# Tuning a nanobody against a Periweissella ATP-binding cassette domain

A glutamate on one of the target's helices sat at the centre of this site, with the backbone of the nanobody's CDR2 loop wrapped around it. The target was an ATP-binding cassette domain-containing protein from Periweissella, possibly just one domain of it. All structures and outcomes here were computed, with no binding measurements behind them.

Target sequence: MLELKKLSFAYNETDIIFKNLTKKIPYKRIGIIGSNGIGKTTLLNLIDGRDKYTGTINCSKSTFLVDFDLEKYGAFTVAEFFEMISSLKSFNSDLLYELCEKVNVNQLLDKKIKNLSKGSNKKIALLVAFASHRELLLLDEPFEAIDAASNQALMEILPRLEKELIIVSHDLGYLKCSVDKVYVMEGGKLDEL

Starting nanobody: QVQLQESGGGTVQPGGSLKLSCSAAPETTFRFRIMGWFRQAPGQEREFVAGIGSGLGFPYYADSVKGRFTISRDNAMNAVYLQMNSVKAEDTAVYYCAAYRRFGTISIPEDYDYWGQGTQVTVSS

The two are predicted to dock like this:
Amino acid sequence: MLELKKLSFAYNETDIIFKNLTKKIPYKRIGIIGSNGIGKTTLLNLIDGRDKYTGTINCSKSTFLVDFDLEKYGAFTVAEFFEMISSLKSFNSDLLYELCEKVNVNQLLDKKIKNLSKGSNKKIALLVAFASHRELLLLDEPFEAIDAASNQALMEILPRLEKELIIVSHDLGYLKCSVDKVYVMEGGKLDEL
Amino acid sequence: QVQLQESGGGTVQPGGSLKLSCSAAPETTFRFRIMGWFRQAPGQEREFVAGIGSGLGFPYYADSVKGRFTISRDNAMNAVYLQMNSVKAEDTAVYYCAAYRRFGTISIPEDYDYWGQGTQVTVSS
């Protein structure tokens, strides 16, 4: 899936996140745990090409970094937003419609995005990501603030997707059910749990 | 103008098996997002039996049929099937194929845009 070669990144001179991180990750689905602020989100951003770094990130898969902040679509209803997404060839509309039923999002369709809870926003963003044609999903705390029934539905959806995954989560139970291997991020290093 | 056509109805003994089929007319140019089965016994309201999506193919079942009935679909044929096993007398009803192509709730009949004419299933000795 992924190879990091001498990956180095800092936000500034005092906020050094990675220094020569070298790791080969052979698994298709991985979880990452570690303390808040240690660099888990930063790694996802670098893999998705959102920041400049030194070294090499070798990834042959198209990535989708899920942005759970839908505020810029706040004036749209959920239905309007999904109709816009469904019109794009880069998304599988059949899958999007099916997943709305599976995660019980249909009751939200008439609501404006700005009026949704954080959990509802996450569900909507996840469905868009699952419907994307991108091959590797980058998920930052996808299970947090989502109701148990919806998280159970996510556990049923993930095995059926033909996608690779990198999931950052503090919930080891959900990770173990979703991924092939869990890594621990500590001190700018990434080691198997 | 879209027509759904059921087949496979008939009489079956308790504990027996029956397979229902439903397909859209060949001139249908679009794929239904959800297809499913409802049933109606005399004097009863139409009730959800099973439904299935077109993407990953998640099946949904009413509690009364879980473990006994299996729904499947063929997206290329716009067809849906209901394998009924271990049938009971209370399964006697007219079975309706139904479909929709927009957002809706799989167990709510009012959300379905297209309906078949129904096929009778009778469970009797």

Numbering runs sequentially along each chain, without an antibody scheme. The glutamate was target Glu98, hydrogen-bonded to the backbone of binder Gly55 through Phe58. In CDR1, Arg31 and Arg33 formed salt bridges with target Asp94, while CDR3 reached target Tyr97, Glu101 and Asn106. Every swap was made in the nanobody and judged against the reference, the best design up to that point.

## Trial 1

Consider Phe58Arg/Gly104Tyr/Ile106Phe: predicted affinity fell far below that of the starting design. The variant could not be placed reliably on the target. Phe58 in CDR2 had rested against target Glu98, Lys102, Glu156, Ile157 and Arg160, while in CDR3 the backbones of Gly104 and Ile106 had bonded to target Asn106 and Glu101. An arginine beside that lysine and arginine might be repelled, but the added CDR3 bulk could equally have been responsible.

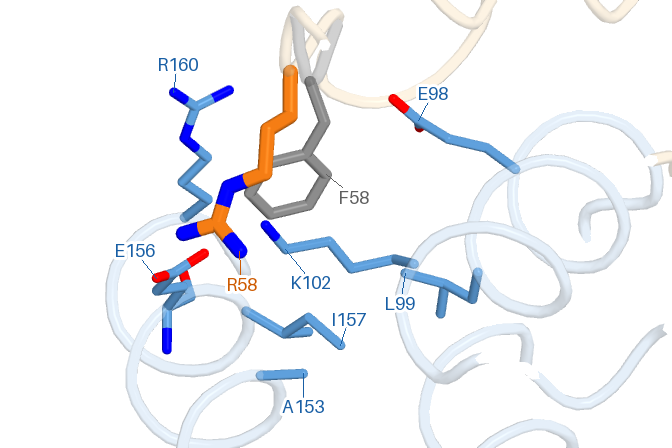
Phe58Arg laid onto the earlier pose near target Glu98, Lys102, Ile157 and Arg160, with the old side chain gray, the new one orange and target residues blue. These views use one predicted model apiece and draw its polar contacts as dashes; the text follows the consensus of the predictions, so the two can differ.

## Trial 2

Bearing Thr28Ser/Arg33Lys in CDR1, the binder was predicted to bind more strongly, and it became the reference. Lys33 kept the arginine's salt bridge to target Asp94, hydrogen bond to Ser93 and contact with Tyr97, and also packed against Asp94. Position 28 made no lasting contact before or after. A snugger fit of the slimmer cation is plausible, although the swaps were not tested separately.

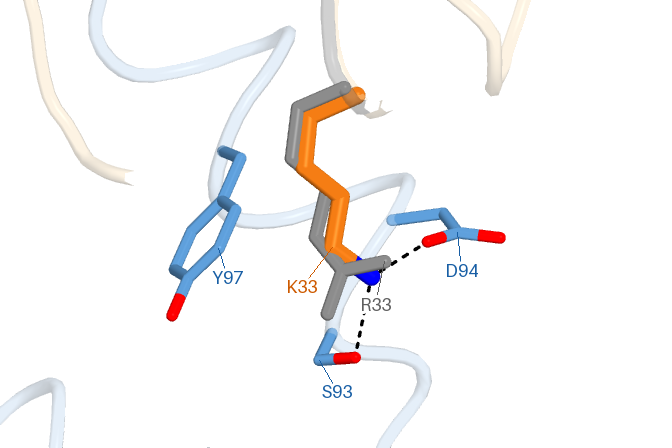
Arg33Lys beside target Ser93, Asp94 and Tyr97.

## Trial 3

Arg101Val/Gly104Asn in CDR3 was a probable impairment of binding. Arg101 had only grazed target Tyr97, and valine made no persistent contact. Asn104 brushed target Glu101 and Asn106 but lacked the glycine's backbone hydrogen bond to Asn106. Losing that bond or the positive charge could have mattered.

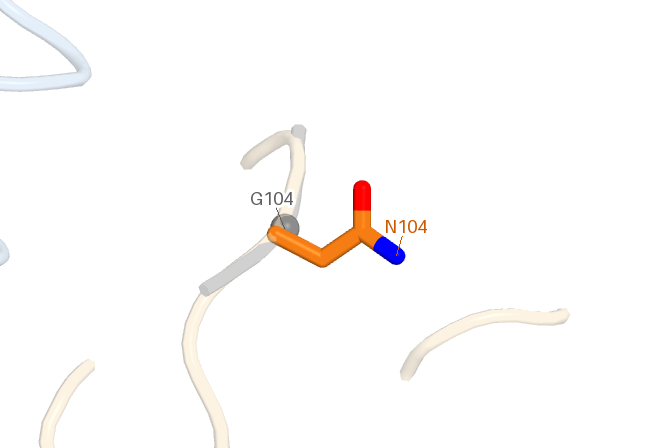
Gly104Asn, with no target residue near enough to be drawn.

## Trial 4

For the Arg101Tyr/Gly104Ile variant, predicted binding deteriorated sharply. No dependable pose emerged, so the fate of Gly104's bond to target Asn106 could not be followed. Branched isoleucine allows far fewer backbone conformations than glycine and may have distorted CDR3, though the tyrosine could have contributed too.

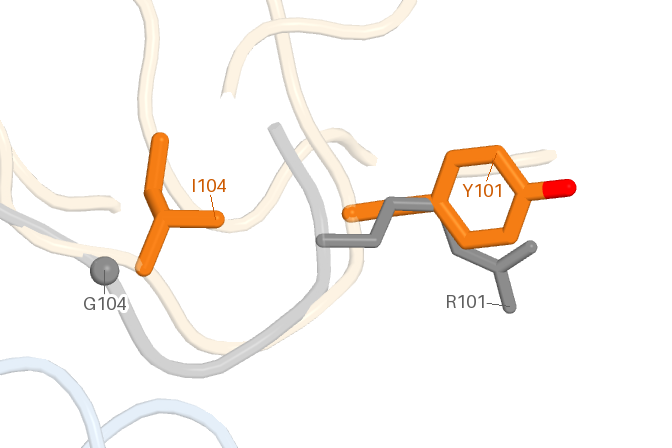
Gly104Ile and Arg101Tyr, with no target residue within drawing range.

## Trial 5

When Arg31Asn/Lys33Gln/Gly57Phe was introduced into the reference, modelled binding declined steeply. The complex had no well-defined arrangement. The CDR1 swaps neutralized both salt-bridge partners of target Asp94, and the CDR2 swap put a ring where the glycine backbone had bonded to target Glu98. Either disturbance might have been enough.

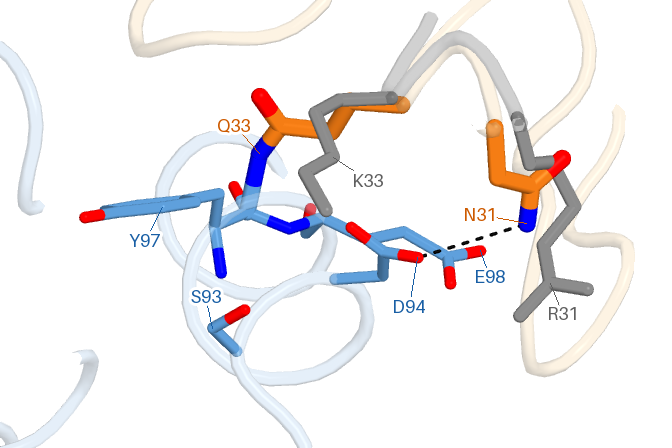
Lys33Gln and Arg31Asn near target Ser93, Asp94, Tyr97 and Glu98.

## Trial 6

Arg31Thr alone was expected to weaken the complex. The arginine's salt bridge to target Asp94 disappeared, and the short, neutral threonine found no regular partner. In this pose, the charge pair was apparently worth having.

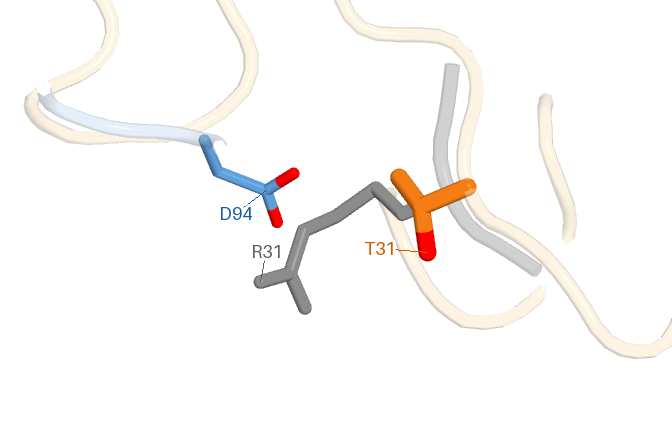
Arg31Thr next to target Asp94.

## Trial 7

Consider Gly104Arg: relative to the reference, it lowered the predicted affinity. The backbone hydrogen bond to target Asn106 was gone, and the arginine merely skimmed target Tyr97 and Glu101. Despite the nearby acid, it formed no salt bridge to make up the loss.

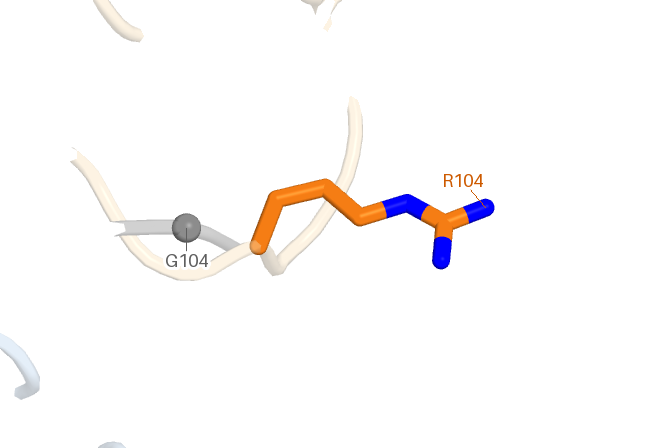
Gly104Arg, with no target residue close enough to appear.

## Trial 8

Bearing Gly53Ser/Tyr60Phe/Gly104Arg, the binder was predicted to bind far more strongly, and all three swaps entered the reference. In CDR2, Gly53 had hardly reached target Glu98, whereas Ser53 packed against it and hydrogen-bonded to it, as suits a small hydroxyl beside a carboxylate. Phe60 gave up the tyrosine's hydrogen bond to the backbone of target Lys102 but lay against both Glu101 and Lys102. Arg104 settled on target Tyr97 in place of the glycine's bond to Asn106.

The pose also shifted. Binder Leu56 gained packing on target Glu98 and Leu161, and the Phe103 backbone bonded to target Asp94. Binder Arg31 lost its salt bridge, and Lys33 let go of target Ser93 and Tyr97. Since Gly104Arg alone had done worse, the gain presumably required one or both CDR2 swaps, and the new seating seemed to make the Arg31 bridge dispensable.

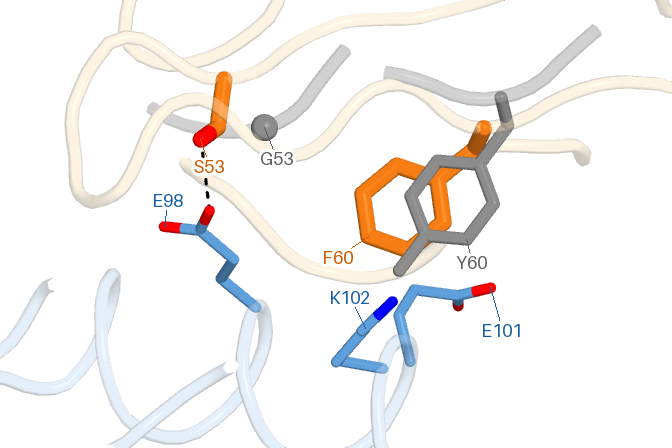
Tyr60Phe and Gly53Ser against target Glu98, Glu101 and Lys102.

## Trial 9

Leu56Met in CDR2 was a probable impairment of binding, and a large one. Methionine kept the leucine's contacts with target Leu95, Glu98, Arg160 and Leu161 and extended to Leu99 and Ile157. Elsewhere, however, the backbone bonds from binder Gly57 to target Glu98 and from Ile106 to target Glu101 were lost, as was Arg104's packing on target Tyr97. The longer side chain may have filled this hydrophobic recess at the cost of displacing both loops.

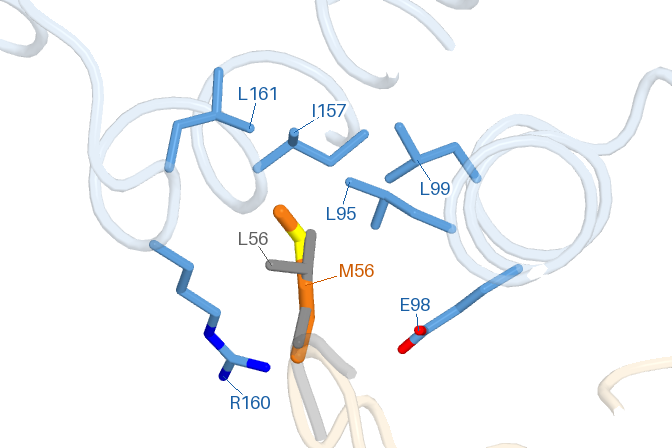
Leu56Met among target Leu95, Glu98, Leu99, Ile157, Arg160 and Leu161.

## Trial 10

For the Ser53Phe/Gly57Tyr variant, computed binding deteriorated greatly. Phe53 lay on target Glu98 and Glu101 but could not replace the serine's hydrogen bond. Tyr57 kept the backbone bonds to target Glu98 and Arg160, and Gly55 gained one to Glu98. Meanwhile, binder Leu56, Phe103 and Arg104 lost contacts with target Glu98, Asp94 and Tyr97, respectively, suggesting that the added rings disturbed the fit.

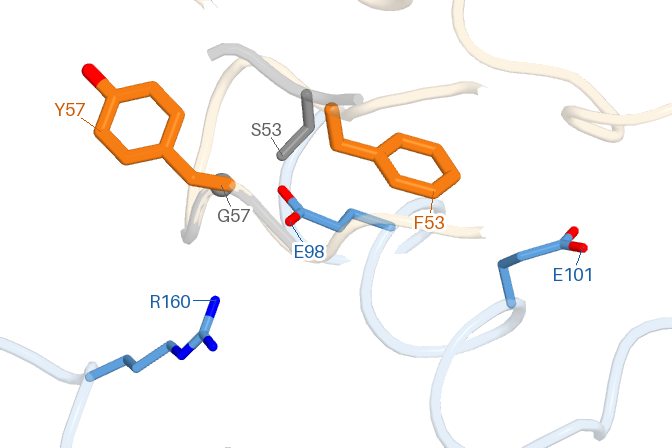
Ser53Phe and Gly57Tyr near target Glu98, Glu101 and Arg160.

## Trial 11

When Phe58Trp/Arg101Ile was introduced, predicted binding declined drastically. There was no trustworthy pose to inspect. Phe58 had fitted among target Lys102, Glu156, Ile157 and Arg160, where an indole may be too large. Binder Arg101 had made only glancing contact with target Asp94, but its removal cannot be excluded as the cause.

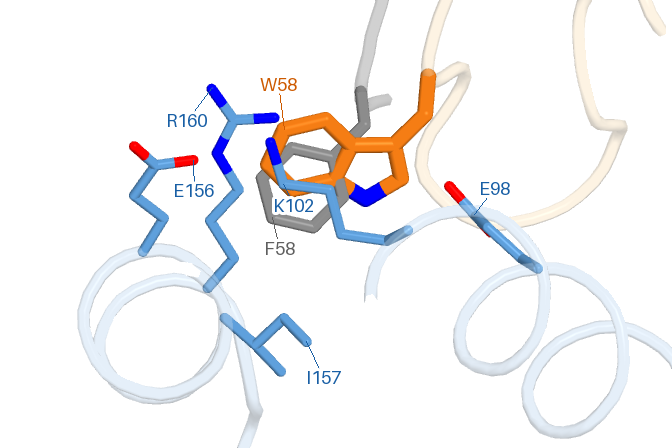
Phe58Trp among target Glu98, Lys102, Glu156, Ile157 and Arg160.

## Trial 12

Gly55Val in CDR2 was expected to strengthen the complex, and it was carried into the reference. The glycine had scarcely met target Glu98, whereas valine packed against target Asp94 and Leu95. Binder Phe60 also gained contact with Glu98. A compact hydrophobic group seemed to fill spare room beside the leucine without upsetting the loop.

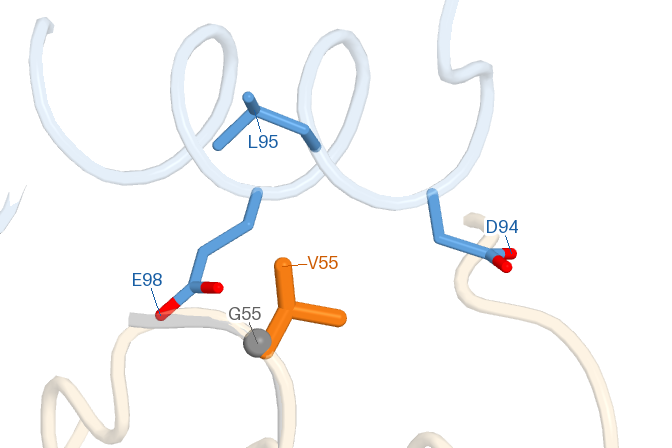
Gly55Val beside target Asp94, Leu95 and Glu98.

## Trial 13

Consider Gly57Asn/Phe60Met/Arg104Lys: predicted affinity was much lower than the reference's. The binder's position on the target became uncertain. The swaps altered a glycine whose backbone had bonded to target Glu98 and Arg160, removed the flat ring lying across target Glu98, Glu101 and Lys102, and shortened a cation that was by then only lightly engaged. Their effects could not be separated.

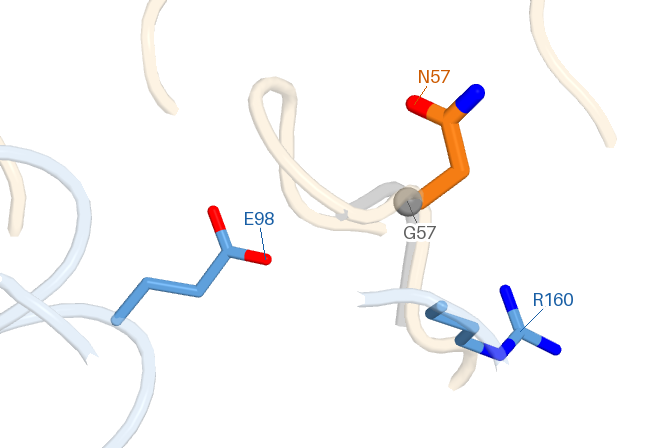
Gly57Asn near target Glu98 and Arg160.

## Trial 14

Bearing Ser53Tyr/Gly57Lys/Phe60Lys, the binder was predicted to bind far less strongly. Tyr53 packed on target Glu98 and Glu101, but its hydrogen bond went to Glu101 instead of Glu98. Lys57 kept the glycine's backbone bonds, while Lys60 retained none of the ring's packing. Binder Val55 gained a backbone bond to target Glu98, but Phe58 lost its own, Leu56 stopped packing there, and Phe103 lost its bond to target Asp94. Neither lysine formed a salt bridge, so shape seemed to count for more than added charge.

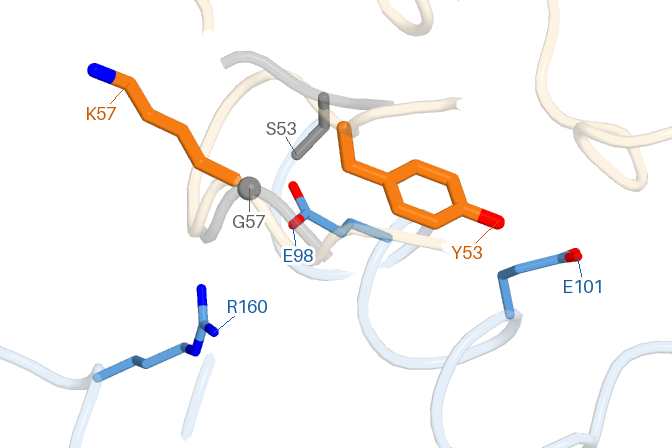
Ser53Tyr and Gly57Lys near target Glu98, Glu101 and Arg160.

## Trial 15

Pro59Thr/Tyr100Asn was a probable impairment of binding, and a severe one. Neither position, in CDR2 and CDR3 respectively, held a stable target contact before or after. Yet binder Leu56 left target Leu161, Phe58 lost its backbone bond to target Glu98, and Phe60 stopped packing on Glu98, with only a new Val55 backbone bond to that glutamate in return. The effect was presumably indirect, through loop shape.

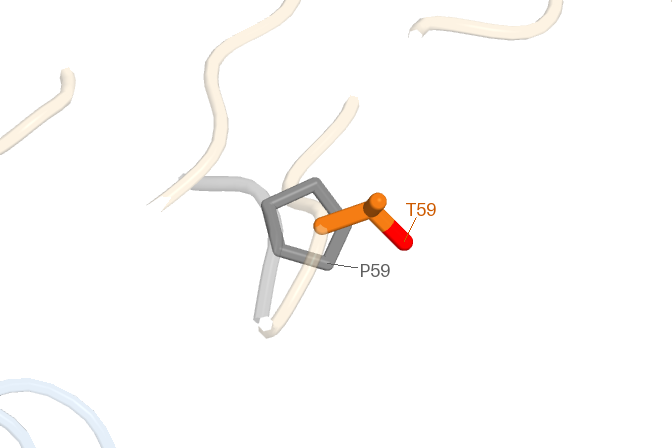
Pro59Thr, with no target residue near enough to be shown.

## Trial 16

For the Pro59Thr variant, modelled binding deteriorated heavily, so this swap was damaging even alone. Threonine, like proline, stayed clear of the target, but binder Gly57 lost its backbone bond to target Glu98 and Phe60 lost its packing there. Proline's ring restricts the backbone and probably held these neighbours in position.

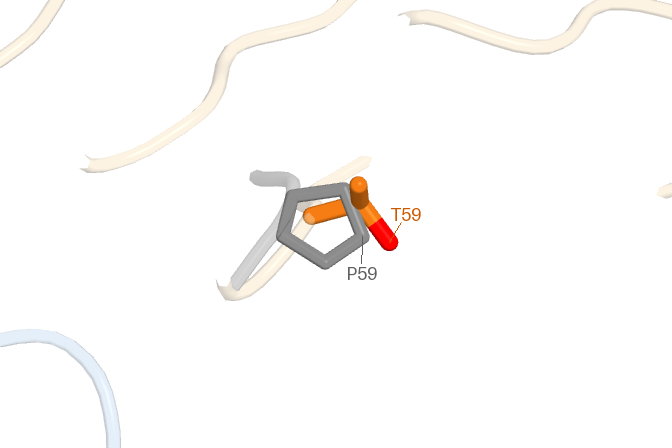
The single Pro59Thr swap, with no target residue in drawing range.

## Trial 17

When Lys33Arg/Arg102Lys/Phe103Arg was introduced, predicted binding declined sharply. Arg33 kept the salt bridge to target Asp94 and picked up Tyr97, and binder position 102 went from marginal contact to nothing steady. Phe103 had lain across target Asp94, Tyr97, Glu98 and Glu101, with a backbone bond to Asp94, and arginine preserved none of this. Binder Gly57, Phe58 and Phe60 also lost interactions with target Glu98, although Val55 gained a backbone bond. Loss of the CDR3 ring is the likeliest explanation, but it was not isolated.

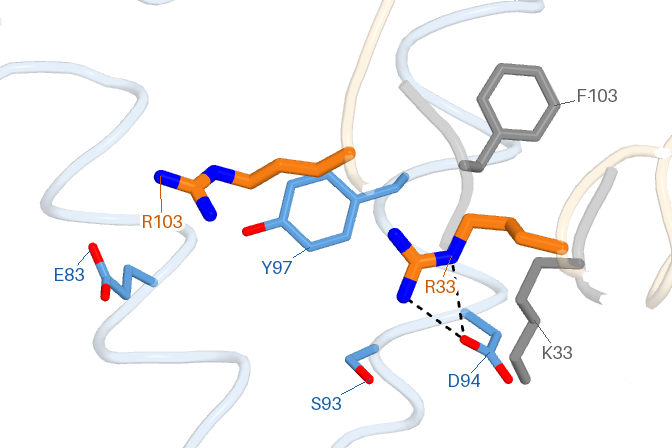
Phe103Arg and Lys33Arg near target Glu83, Ser93, Asp94 and Tyr97, with the old binder laid onto the new pose.

## What this target wants from a binder

The best design came from trial 12 and carried Thr28Ser/Arg33Lys/Gly53Ser/Gly55Val/Tyr60Phe/Gly104Arg. Its interface was confidently modelled, and its predicted binding was far better than at the start.

Final nanobody: QVQLQESGGGTVQPGGSLKLSCSAAPESTFRFKIMGWFRQAPGQEREFVAGISSVLGFPFYADSVKGRFTISRDNAMNAVYLQMNSVKAEDTAVYYCAAYRRFRTISIPEDYDYWGQGTQVTVSS

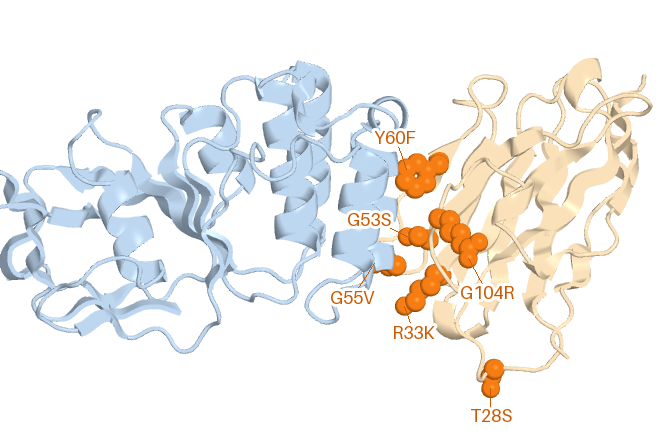
The whole final complex, with the target pale blue, the binder pale orange and side chains that differ from the start as orange spheres.

The predictions favored a CDR2 shaped closely around target Glu98, with a small hydrogen-bond donor at binder position 53 and backbone bonds from positions 56 to 58. Glycine at 57 and proline at 59 appeared to support that shape, although only the proline was tested alone. Compact aliphatic side chains suited the patch around target Leu95 and Leu161: valine at 55, and leucine rather than methionine at 56.

Elsewhere, the models favored phenylalanine at binder position 58 against target Ile157 and Arg160, at 60 over Glu101 and Lys102, and at 103 along Asp94 and Tyr97. Binder Lys33 supplied the positive charge for target Asp94, and Ile106 held target Glu101 through packing and a backbone bond. Arginine at 104 was favored only alongside the CDR2 swaps of trial 8.

The predictions argued against bulk at 53 or 57 and against trading the phenylalanines for charged side chains, though that evidence came from combined swaps. They also warned against treating a residue as free to change because it makes no contact, or accepting extra packing at the expense of the backbone bonds around target Glu98.